# Refining a minibinder against a putative Se/S carrier protein-like domain

The target was a putative Se/S carrier protein-like domain-containing protein from Syntrophomonadaceae, and the sequence used may represent a single domain of it.

Target sequence: MSKQLIKLDDYGLLTFSTTTQALKAEKVLHRSGAEYLVIPIPREISASCGLAVKTRLESLAAQRELLQNEQVRVEAAYHIRPQGKAWEVIPIE

Starting minibinder, 86 residues: SGDDDSEDKLMVFVLLSQYAGELFDDDEELSADAIVDRFIRFLAELFPDAGERIRKILRRMIRKSGVSPSKRMTAQSLIDFVEEQV

Predicted structure:
């Protein structure tokens, strides 16, 4: 179930160093029953690969920890929310 | 640049695979171009900056696969051809 997450404007984002790491993350999150989407990296984010994981903000810390425990390295984490006609990008930790 | 091409192909495969169930019924058959157009329109609606780069990559992958432009196919069949290149 990801239809509500697709349109969510206030969310958590995890980035990865390679598409292979993003795919590993997807597999780990899928097995855990997490709610997530793999999305193209937003234009406002400078990242090493073109894929990121979108998740509900309240789930981001738990998903980041799960990925680290499964030896999937998260490059960076962000809180994304609307700011007028643009996006606010808030780094997490 | 070969590493970038491989990453680009994997990115396109992952995105197409993830969203195909949202965009296409299992038994729906369309030309490869029509599948691409629906997928890219969806991506551009939700992720405005992503569409044209991904369209170029995907069309190149389809051309290399030898898929006939006139033959109708399911989205899953197209995904399988794309997967062969990743």
């Amino acid at each position: 179930m990801s239809k509500q997450l697709i349109k969510l404007d206030d969310y958590g984002l995890l980035t990865f160093s390679t598409t292979t790491q993003a795919l590993k993350a997807e597999k780990v999150l899928h097995r855990s029953g997490a709610e997530y989407l793999v999305i193209p990296i937003p234009r406002e984010i400078s990242a090493s690969c073109g894929l990121a994981v979108k998740t509900r903000l309240e789930s981001l810390a738990a998903q980041r920890e799960l990925l680290q425990n499964e030896q999937v390295r998260v490059e960076a984490a962000y809180h994304i929310r609307p700011q007028g006609k643009a996006w606010e990008v808030i780094p997490i930790e | 640049s070969g590493d970038d091409d491989s990453e680009d192909k994997l990115m396109v495969f992952v995105l197409l695979s993830q969203y195909a169930g949202e965009l296409f019924d299992d038994d729906e058959e369309l030309s490869a171009d029509a599948i691409v157009d629906r997928f890219i329109r969806f991506l551009a609606e939700l992720f405005p900056d992503a569409g044209e780069r991904i369209r170029k990559i995907l069309r190149r992958m389809i051309r290399k696969s030898g898929v006939s432009p006139s033959k109708r196919m399911t989205a899953q069949s197209l995904i399988d051809f794309v997967e062969e290149q990743v």

The site on the target combined helical residues (Ile6, Thr19, Thr20 and Leu23), a hydrophobic group of strand residues (Leu37 to Pro40, and Leu51) and loop residues (Met1, Thr18, Arg43 and Gly50). The starting binder laid its first helix across this surface from target Thr19 to Val38. Its second helix reached target Ile6, while the following loop and third helix met Ile39, Pro40 and Arg43.

A script chose the swaps, and each step was made on the running best and compared with it. All structures and effects on binding came from a predictive model, not from measurement.

## The first helix and the loop beside it

Step 1 introduced D49Q, a probable impairment of binding to the target. Binder Asp49, in the loop, had formed a salt bridge with target Arg43. Glutamine still lay against the arginine but had no charge to pair with it, which likely explained the loss. The starting design remained the running best.

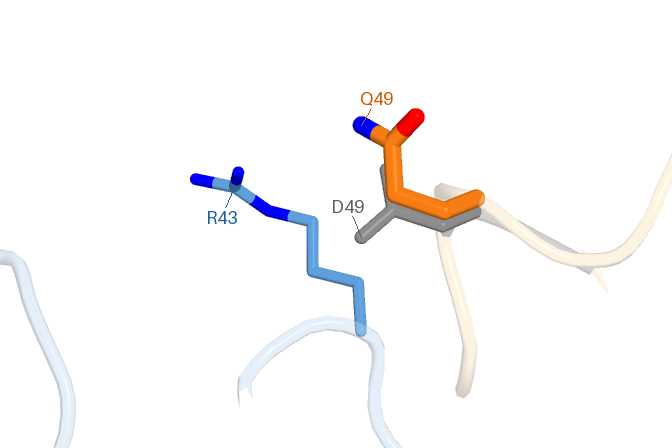
D49Q beside target Arg43, with the old side chain in gray, the new one in orange and the target residue in blue. Here and below, any dashes link polar atoms that lie close in one sampled model; the text goes by what most predictions agree on, which may be fewer bonds.

After E7S/V14T/F42L/L46N in step 2, the binder was predicted to show roughly the same affinity as the running best. In the first helix, the short Ser7 kept a hydrogen bond to target Thr19 but lost the packing and backbone bond, and Thr14 exchanged target Val38 for Leu23. In the second helix, Leu42 settled against target Ile6 and Asn46 hydrogen-bonded to target Lys7. Gains and losses may have cancelled, and the swaps were not kept.

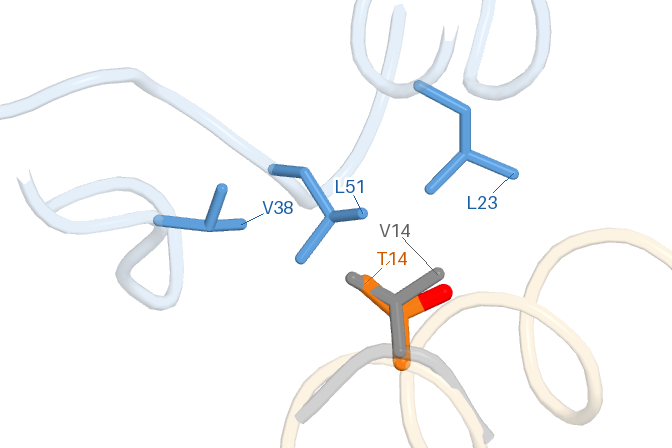
V14T with target Leu23, Val38 and Leu51.

In step 3, the model estimated that L15G/Q18W/E22Q/D49M greatly diminished binding, and it could not place the binder reliably. Glycine removed the side chain that had covered target Ile39, Pro40 and Leu51, and it also tends to destabilize helices. Bulky tryptophan replaced a glutamine bonded to the target Val38 backbone, and methionine could not pair with the charge of target Arg43. Any of these could have contributed, and the set was discarded.

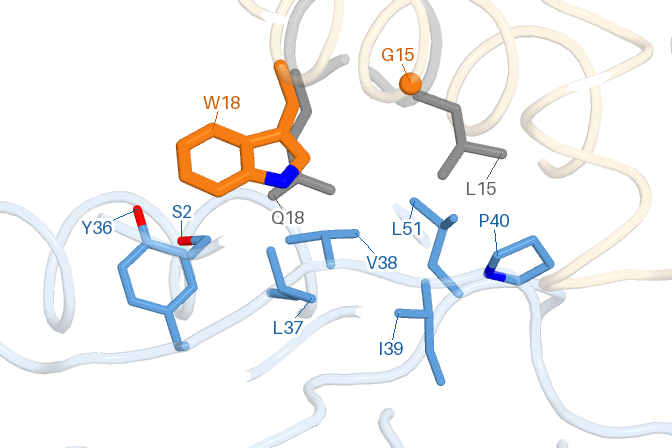
Q18W and L15G, laid onto the earlier design's pose, near target Tyr36 to Pro40 and Leu51.

As for L10F in step 4, the binder ended up with weaker predicted binding. The larger ring reached target Leu23 as well as Thr19, and binder Glu22 gained contact with target Ile6. However, binder Glu7 lost its packing and backbone bond at target Thr19, and Met11 left target Gly50. The ring seemed to gain its contact at its neighbors' expense, so leucine stayed.

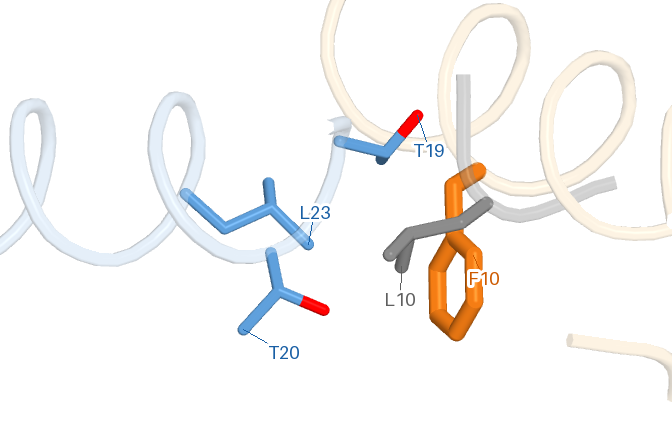
L10F with target Thr19, Thr20 and Leu23.

The F47W variant of step 5 showed essentially unchanged binding in the model. Tryptophan rested on target Ile39 and Pro40 just as phenylalanine had, suggesting that this loop position had room for a larger ring but little use for it. Phe47 was retained.

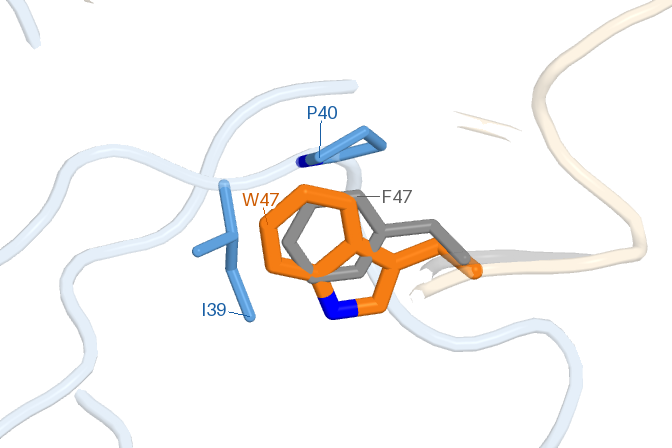
F47W with target Ile39 and Pro40.

## The face over the target's strands

After M11E/E22A/F42Y in step 6, the computed affinity for the target was higher. Binder Glu11 lay against target Gly50 and Leu51, as methionine had. Ala22 only grazed target Met1, where the glutamate had grazed Lys3, and Tyr42 remained at the fringe of target Ile6. These contacts did not explain the gain, and this step alone could not assign it to one swap. All three were carried into the new running best.

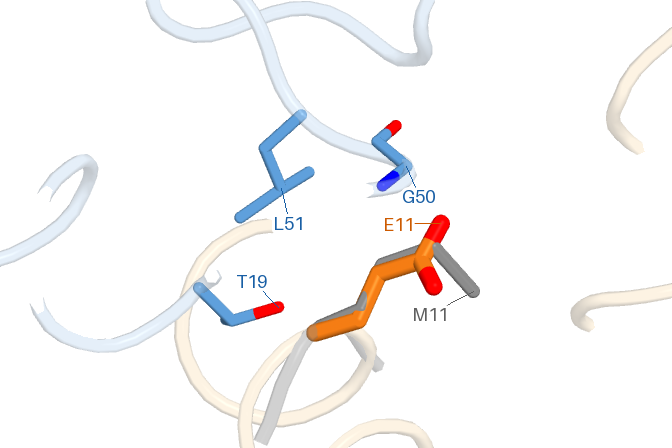
M11E with target Thr19, Gly50 and Leu51.

Step 7 brought E7L/E11L/F47Y, a probable severe impairment of binding, with no dependable model of the complex. Leucine at binder position 7 could not reproduce the glutamate's hydrogen bonds to target Thr19. The first helix also lost the charge at position 11, while the loop ring gained a hydroxyl. Removal of the glutamates was a plausible cause, though not isolated, and nothing was kept.

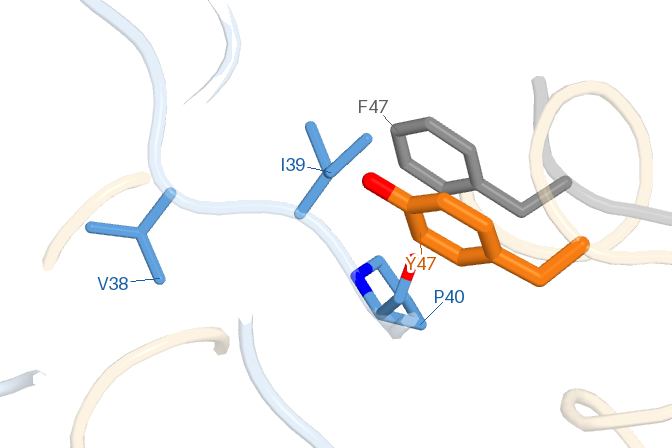
F47Y, laid onto the earlier design's pose, with target Val38, Ile39 and Pro40.

After Y19I/A22G/D49Q in step 8, the binder was expected to show a large loss in affinity, and its placement became uncertain. Binder Tyr19 had touched target Met1 and hydrogen-bonded to the Val38 backbone, a bond that an isoleucine side chain cannot make. Gly22 may have loosened the helix, and D49Q had already been unfavorable alone. The running best stood.

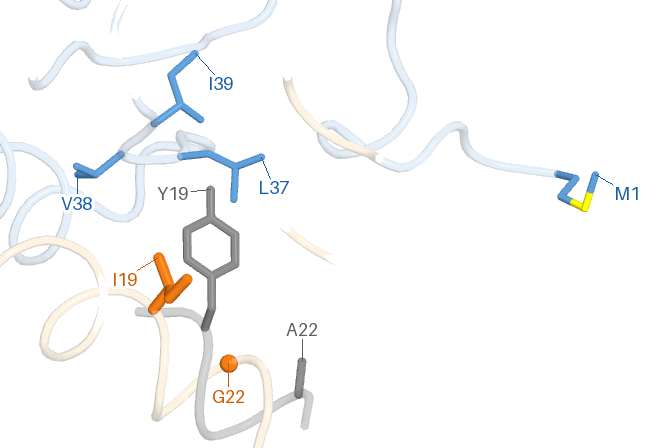
Y19I and A22G with target Met1, Leu37, Val38 and Ile39.

For step 9, the model estimated that E11H/Y19M/L46I sharply reduced binding, and it found no convincing bound arrangement. The swaps put a ring in place of the glutamate beside target Gly50 and Leu51, removed the tyrosine bonded to target Val38, and reshaped the side chain facing target Ile6. Their separate effects could not be resolved, and all were dropped.

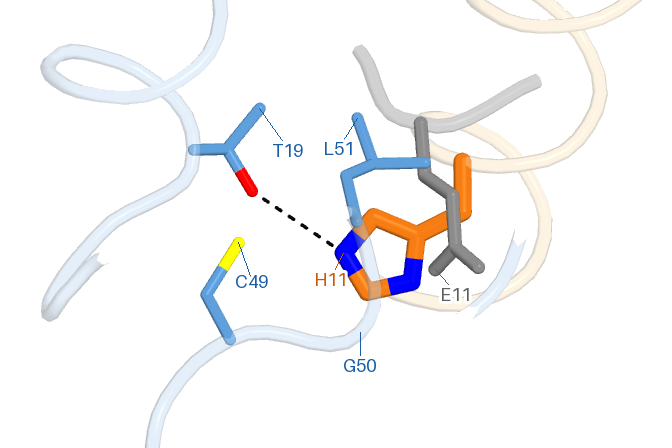
E11H with target Thr19, Cys49, Gly50 and Leu51.

As for E11K/A22V/D49K in step 10, the binder came out binding far worse in the prediction, without a trustworthy position on the target. Two acidic side chains had become basic, and Lys49 would likely repel target Arg43, the former salt-bridge partner. Valine also suits a helix less well than alanine does. The variant was set aside.

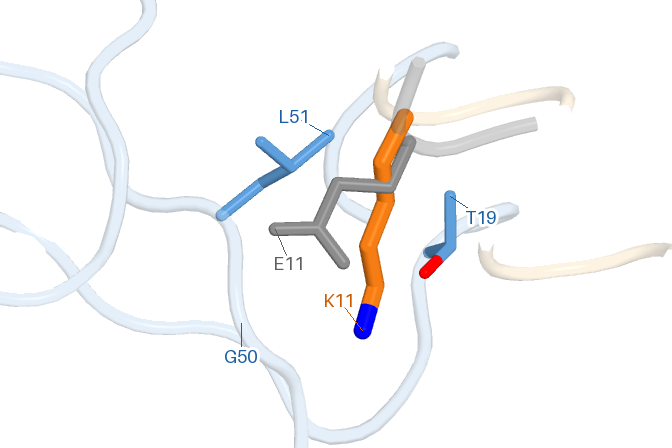
E11K with target Thr19, Gly50 and Leu51.

The E7Q/L15I/F47W variant of step 11 showed poorer modelled binding. Hydrophobic contact actually grew: binder Ile15 added target Val38, Ile54 reached target Pro40, and Trp47 preserved the loop's packing. Gln7, however, lost the hydrogen bonds to target Thr19 and scarcely reached it. Extra packing apparently could not replace that polar anchor, and the swaps were rejected.

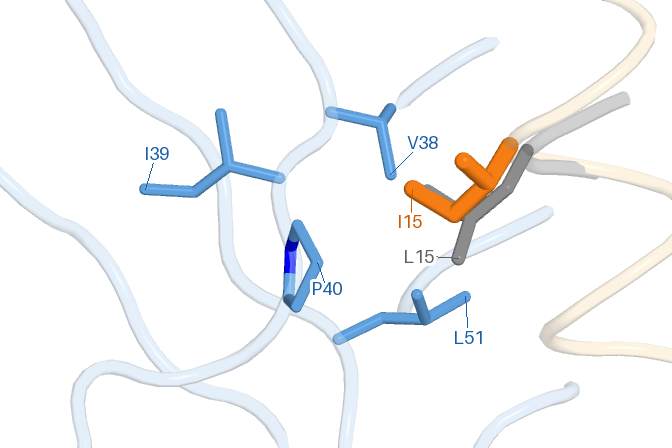
L15I with target Val38, Ile39, Pro40 and Leu51.

After L10M/L15M/F47H/A50M in step 12, the predicted affinity was much lower, and the binder could not be positioned with confidence. Binder Leu15, Phe47 and Ala50 had all gathered around target Pro40. Substituting a flexible chain, a polar ring and a much larger residue together may have spoiled that fit, although the swap at position 10 could also have mattered. None was carried forward.

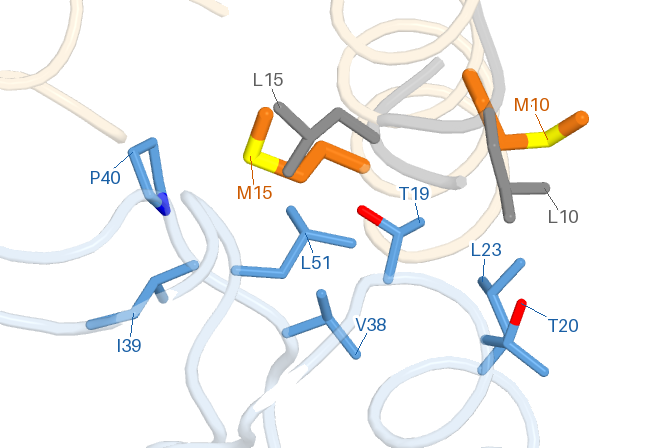
L15M and L10M with target Thr19, Thr20, Leu23, Val38 to Pro40 and Leu51.

Step 13 made the single swap Q18T, a probable improvement in binding. Binder Gln18 had lain against target Leu37 and Val38 and bonded to the Val38 backbone. The smaller threonine only brushed target Met1 and Val38, while binder Leu15 lost target Ile39 and Leu46 lost target Ile6. The contacts therefore offered no explanation for the gain, but they showed that the glutamine's hydrogen bond was dispensable. Thr18 joined the running best.

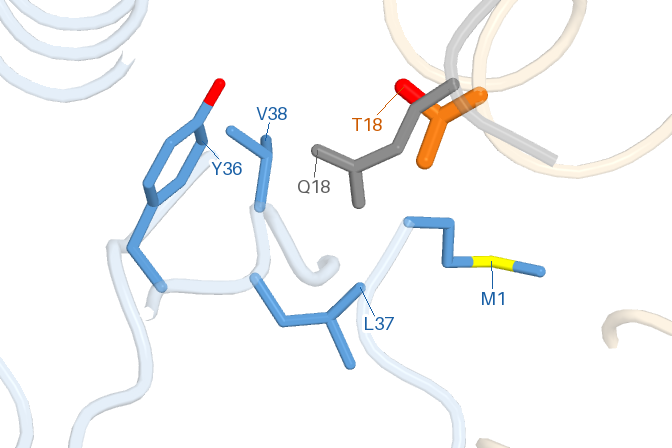
Q18T with target Met1, Tyr36, Leu37 and Val38.

After E11M in step 14, the binder was predicted to show a large loss in affinity relative to the running best. Restoring the original methionine left the packing against target Gly50 and Leu51 intact, so the contacts did not reveal why. The lone swap did isolate Glu11 as important, perhaps through its charge, and suggested that M11E had contributed in step 6. Glu11 stayed.

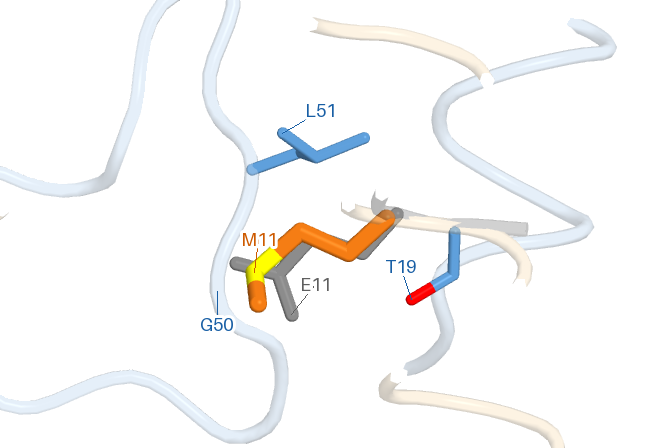
E11M with target Thr19, Gly50 and Leu51.

## The first helix against the target's helical patch

In step 15, the model estimated that E7D/E11K/V14A/L43M strongly diminished binding. The shorter Asp7 kept a hydrogen bond to target Thr19 but lost the backbone bond and packing. Lys11 lost target Gly50, Ala14 hardly reached target Leu51, and Met43 made no lasting contact. New packing of binder Tyr42 and Leu46 on target Ile6 did not compensate. Given step 14, removing Glu11 was a likely contributor, and the set was discarded.

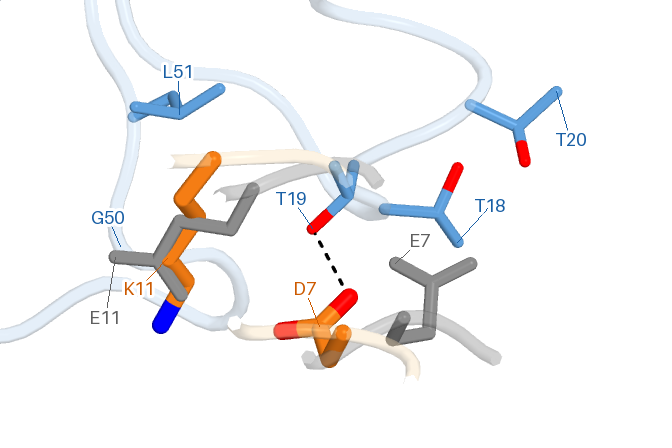
E11K and E7D with target Thr18, Thr19, Thr20, Gly50 and Leu51.

As for S6R/L10I/S17K/D49E in step 16, the binder ended up with better predicted binding. Ile10 added target Thr20 to the leucine's contacts with Thr19 and Leu23. Binder Glu7 gained packing on target Thr18 and a bond from its own backbone to Thr19, and Val14 reached target Leu23, although Tyr19 left target Met1. Glu49 preserved the salt bridge to target Arg43, Arg6 only skimmed target Thr20, and Lys17 had no steady partner. A closer fit along the target helix may have been responsible, but no swap was isolated. All four entered the running best.

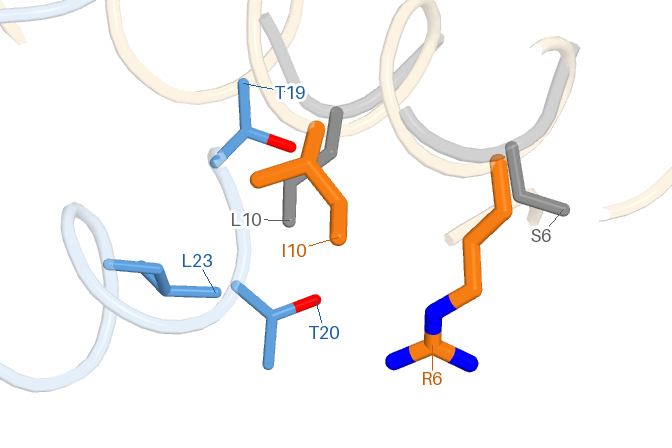
L10I and S6R with target Thr19, Thr20 and Leu23.

The V14L variant of step 17 showed poorer computed binding. Leucine gave up target Val38 and reached target Ala22 and Glu26, and binder Leu15, Lys17 and Thr18 also gained contacts. Meanwhile, binder Glu7 lost its packing on target Thr18, its bond to Thr20 and the bond from its own backbone to Thr19. As in step 4, added bulk seemed to disturb this anchor, so Val14 was retained.

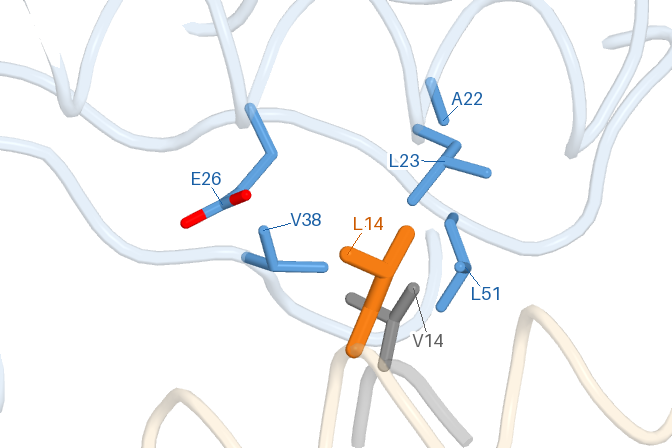
V14L with target Ala22, Leu23, Glu26, Val38 and Leu51.

## The aromatic residues along the strand

After Y19H/L23A/F47Y/S77E in step 18, the modelled affinity was far lower. His19 kept the bond to the target Val38 backbone but lost the tyrosine's packing on Leu37, while Tyr47 still covered target Ile39 and Pro40. Binder positions 23 and 77 made no steady target contact before or after. Binder Val14 and Lys17 gained target Glu26 and Leu15 regained target Ile39, but Glu7 and Ile10 both lost target Thr20, and Glu7 also left target Thr18. The first helix may have shifted unfavorably, and the swaps were dropped.

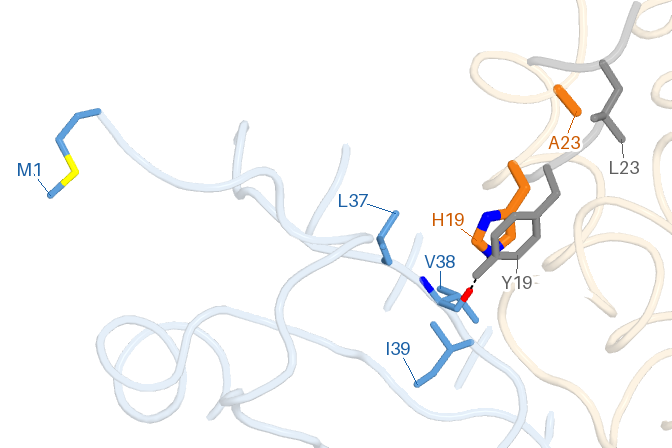
Y19H and L23A with target Met1, Leu37, Val38 and Ile39.

Step 19 tested F47Y alone, a probable wash for binding. Tyrosine kept the contacts with target Ile39 and Pro40, though binder Thr18 slipped away from target Met1. This tolerance suggested that the large losses in steps 7 and 18 had depended on the accompanying swaps. Phe47 was kept.

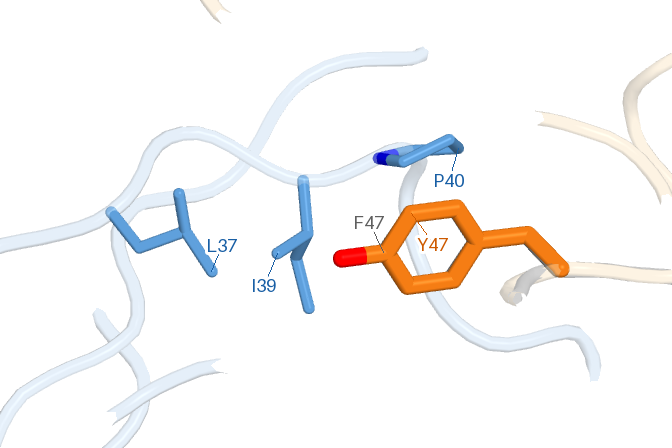
F47Y with target Leu37, Ile39 and Pro40.

## The interface as a whole

The best design overall came from step 16 and carried S6R/L10I/M11E/S17K/Q18T/E22A/F42Y/D49E. Its predicted binding was far better than that of the start, and its interface was modelled with confidence.

Final sequence: SGDDDREDKIEVFVLLKTYAGALFDDDEELSADAIVDRFIRYLAELFPEAGERIRKILRRMIRKSGVSPSKRMTAQSLIDFVEEQV

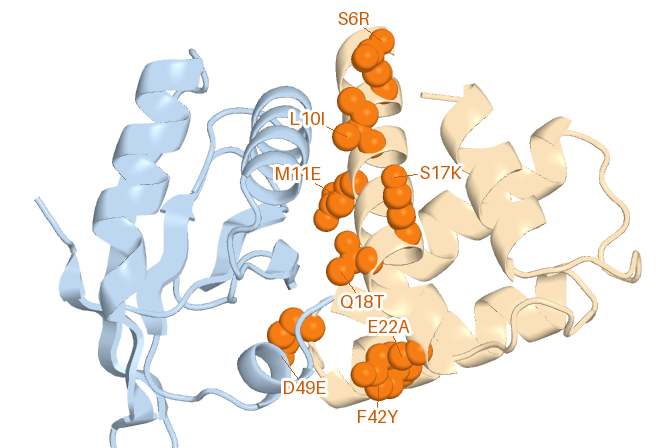
The final complex, with the target in pale blue, the binder in pale orange and the side chains that differ from the start as orange spheres.

The predictions favored a first helix with glutamates at positions 7 and 11. Glu7 supplied hydrogen bonds around target Thr19 and Thr20, although serine was tolerated in one combination. Glu11, over target Gly50 and Leu51, was strongly preferred to methionine for reasons the contacts left open. Moderately sized hydrophobic residues, Ile10, Val14 and Leu15, covered the surface from target Thr19 and Leu23 to Val38, Pro40 and Leu51. Farther along the helix, threonine was preferred to glutamine at position 18, and Tyr19 combined packing on target Leu37 with a bond to the Val38 backbone.

Beyond that helix, the favored design set Leu46 against target Ile6 and Ala50 against target Pro40. Phenylalanine, tyrosine and tryptophan served about equally at binder position 47, while position 49 did best with an acid to pair with target Arg43. The predictions argued against removing the negative charge at binder positions 11 or 49, and against enlarging position 10 to phenylalanine or 14 to leucine, where added packing came with a poorer hold by Glu7. Every combination that replaced Leu15 or Tyr19 also fared worse, although neither position was tested alone.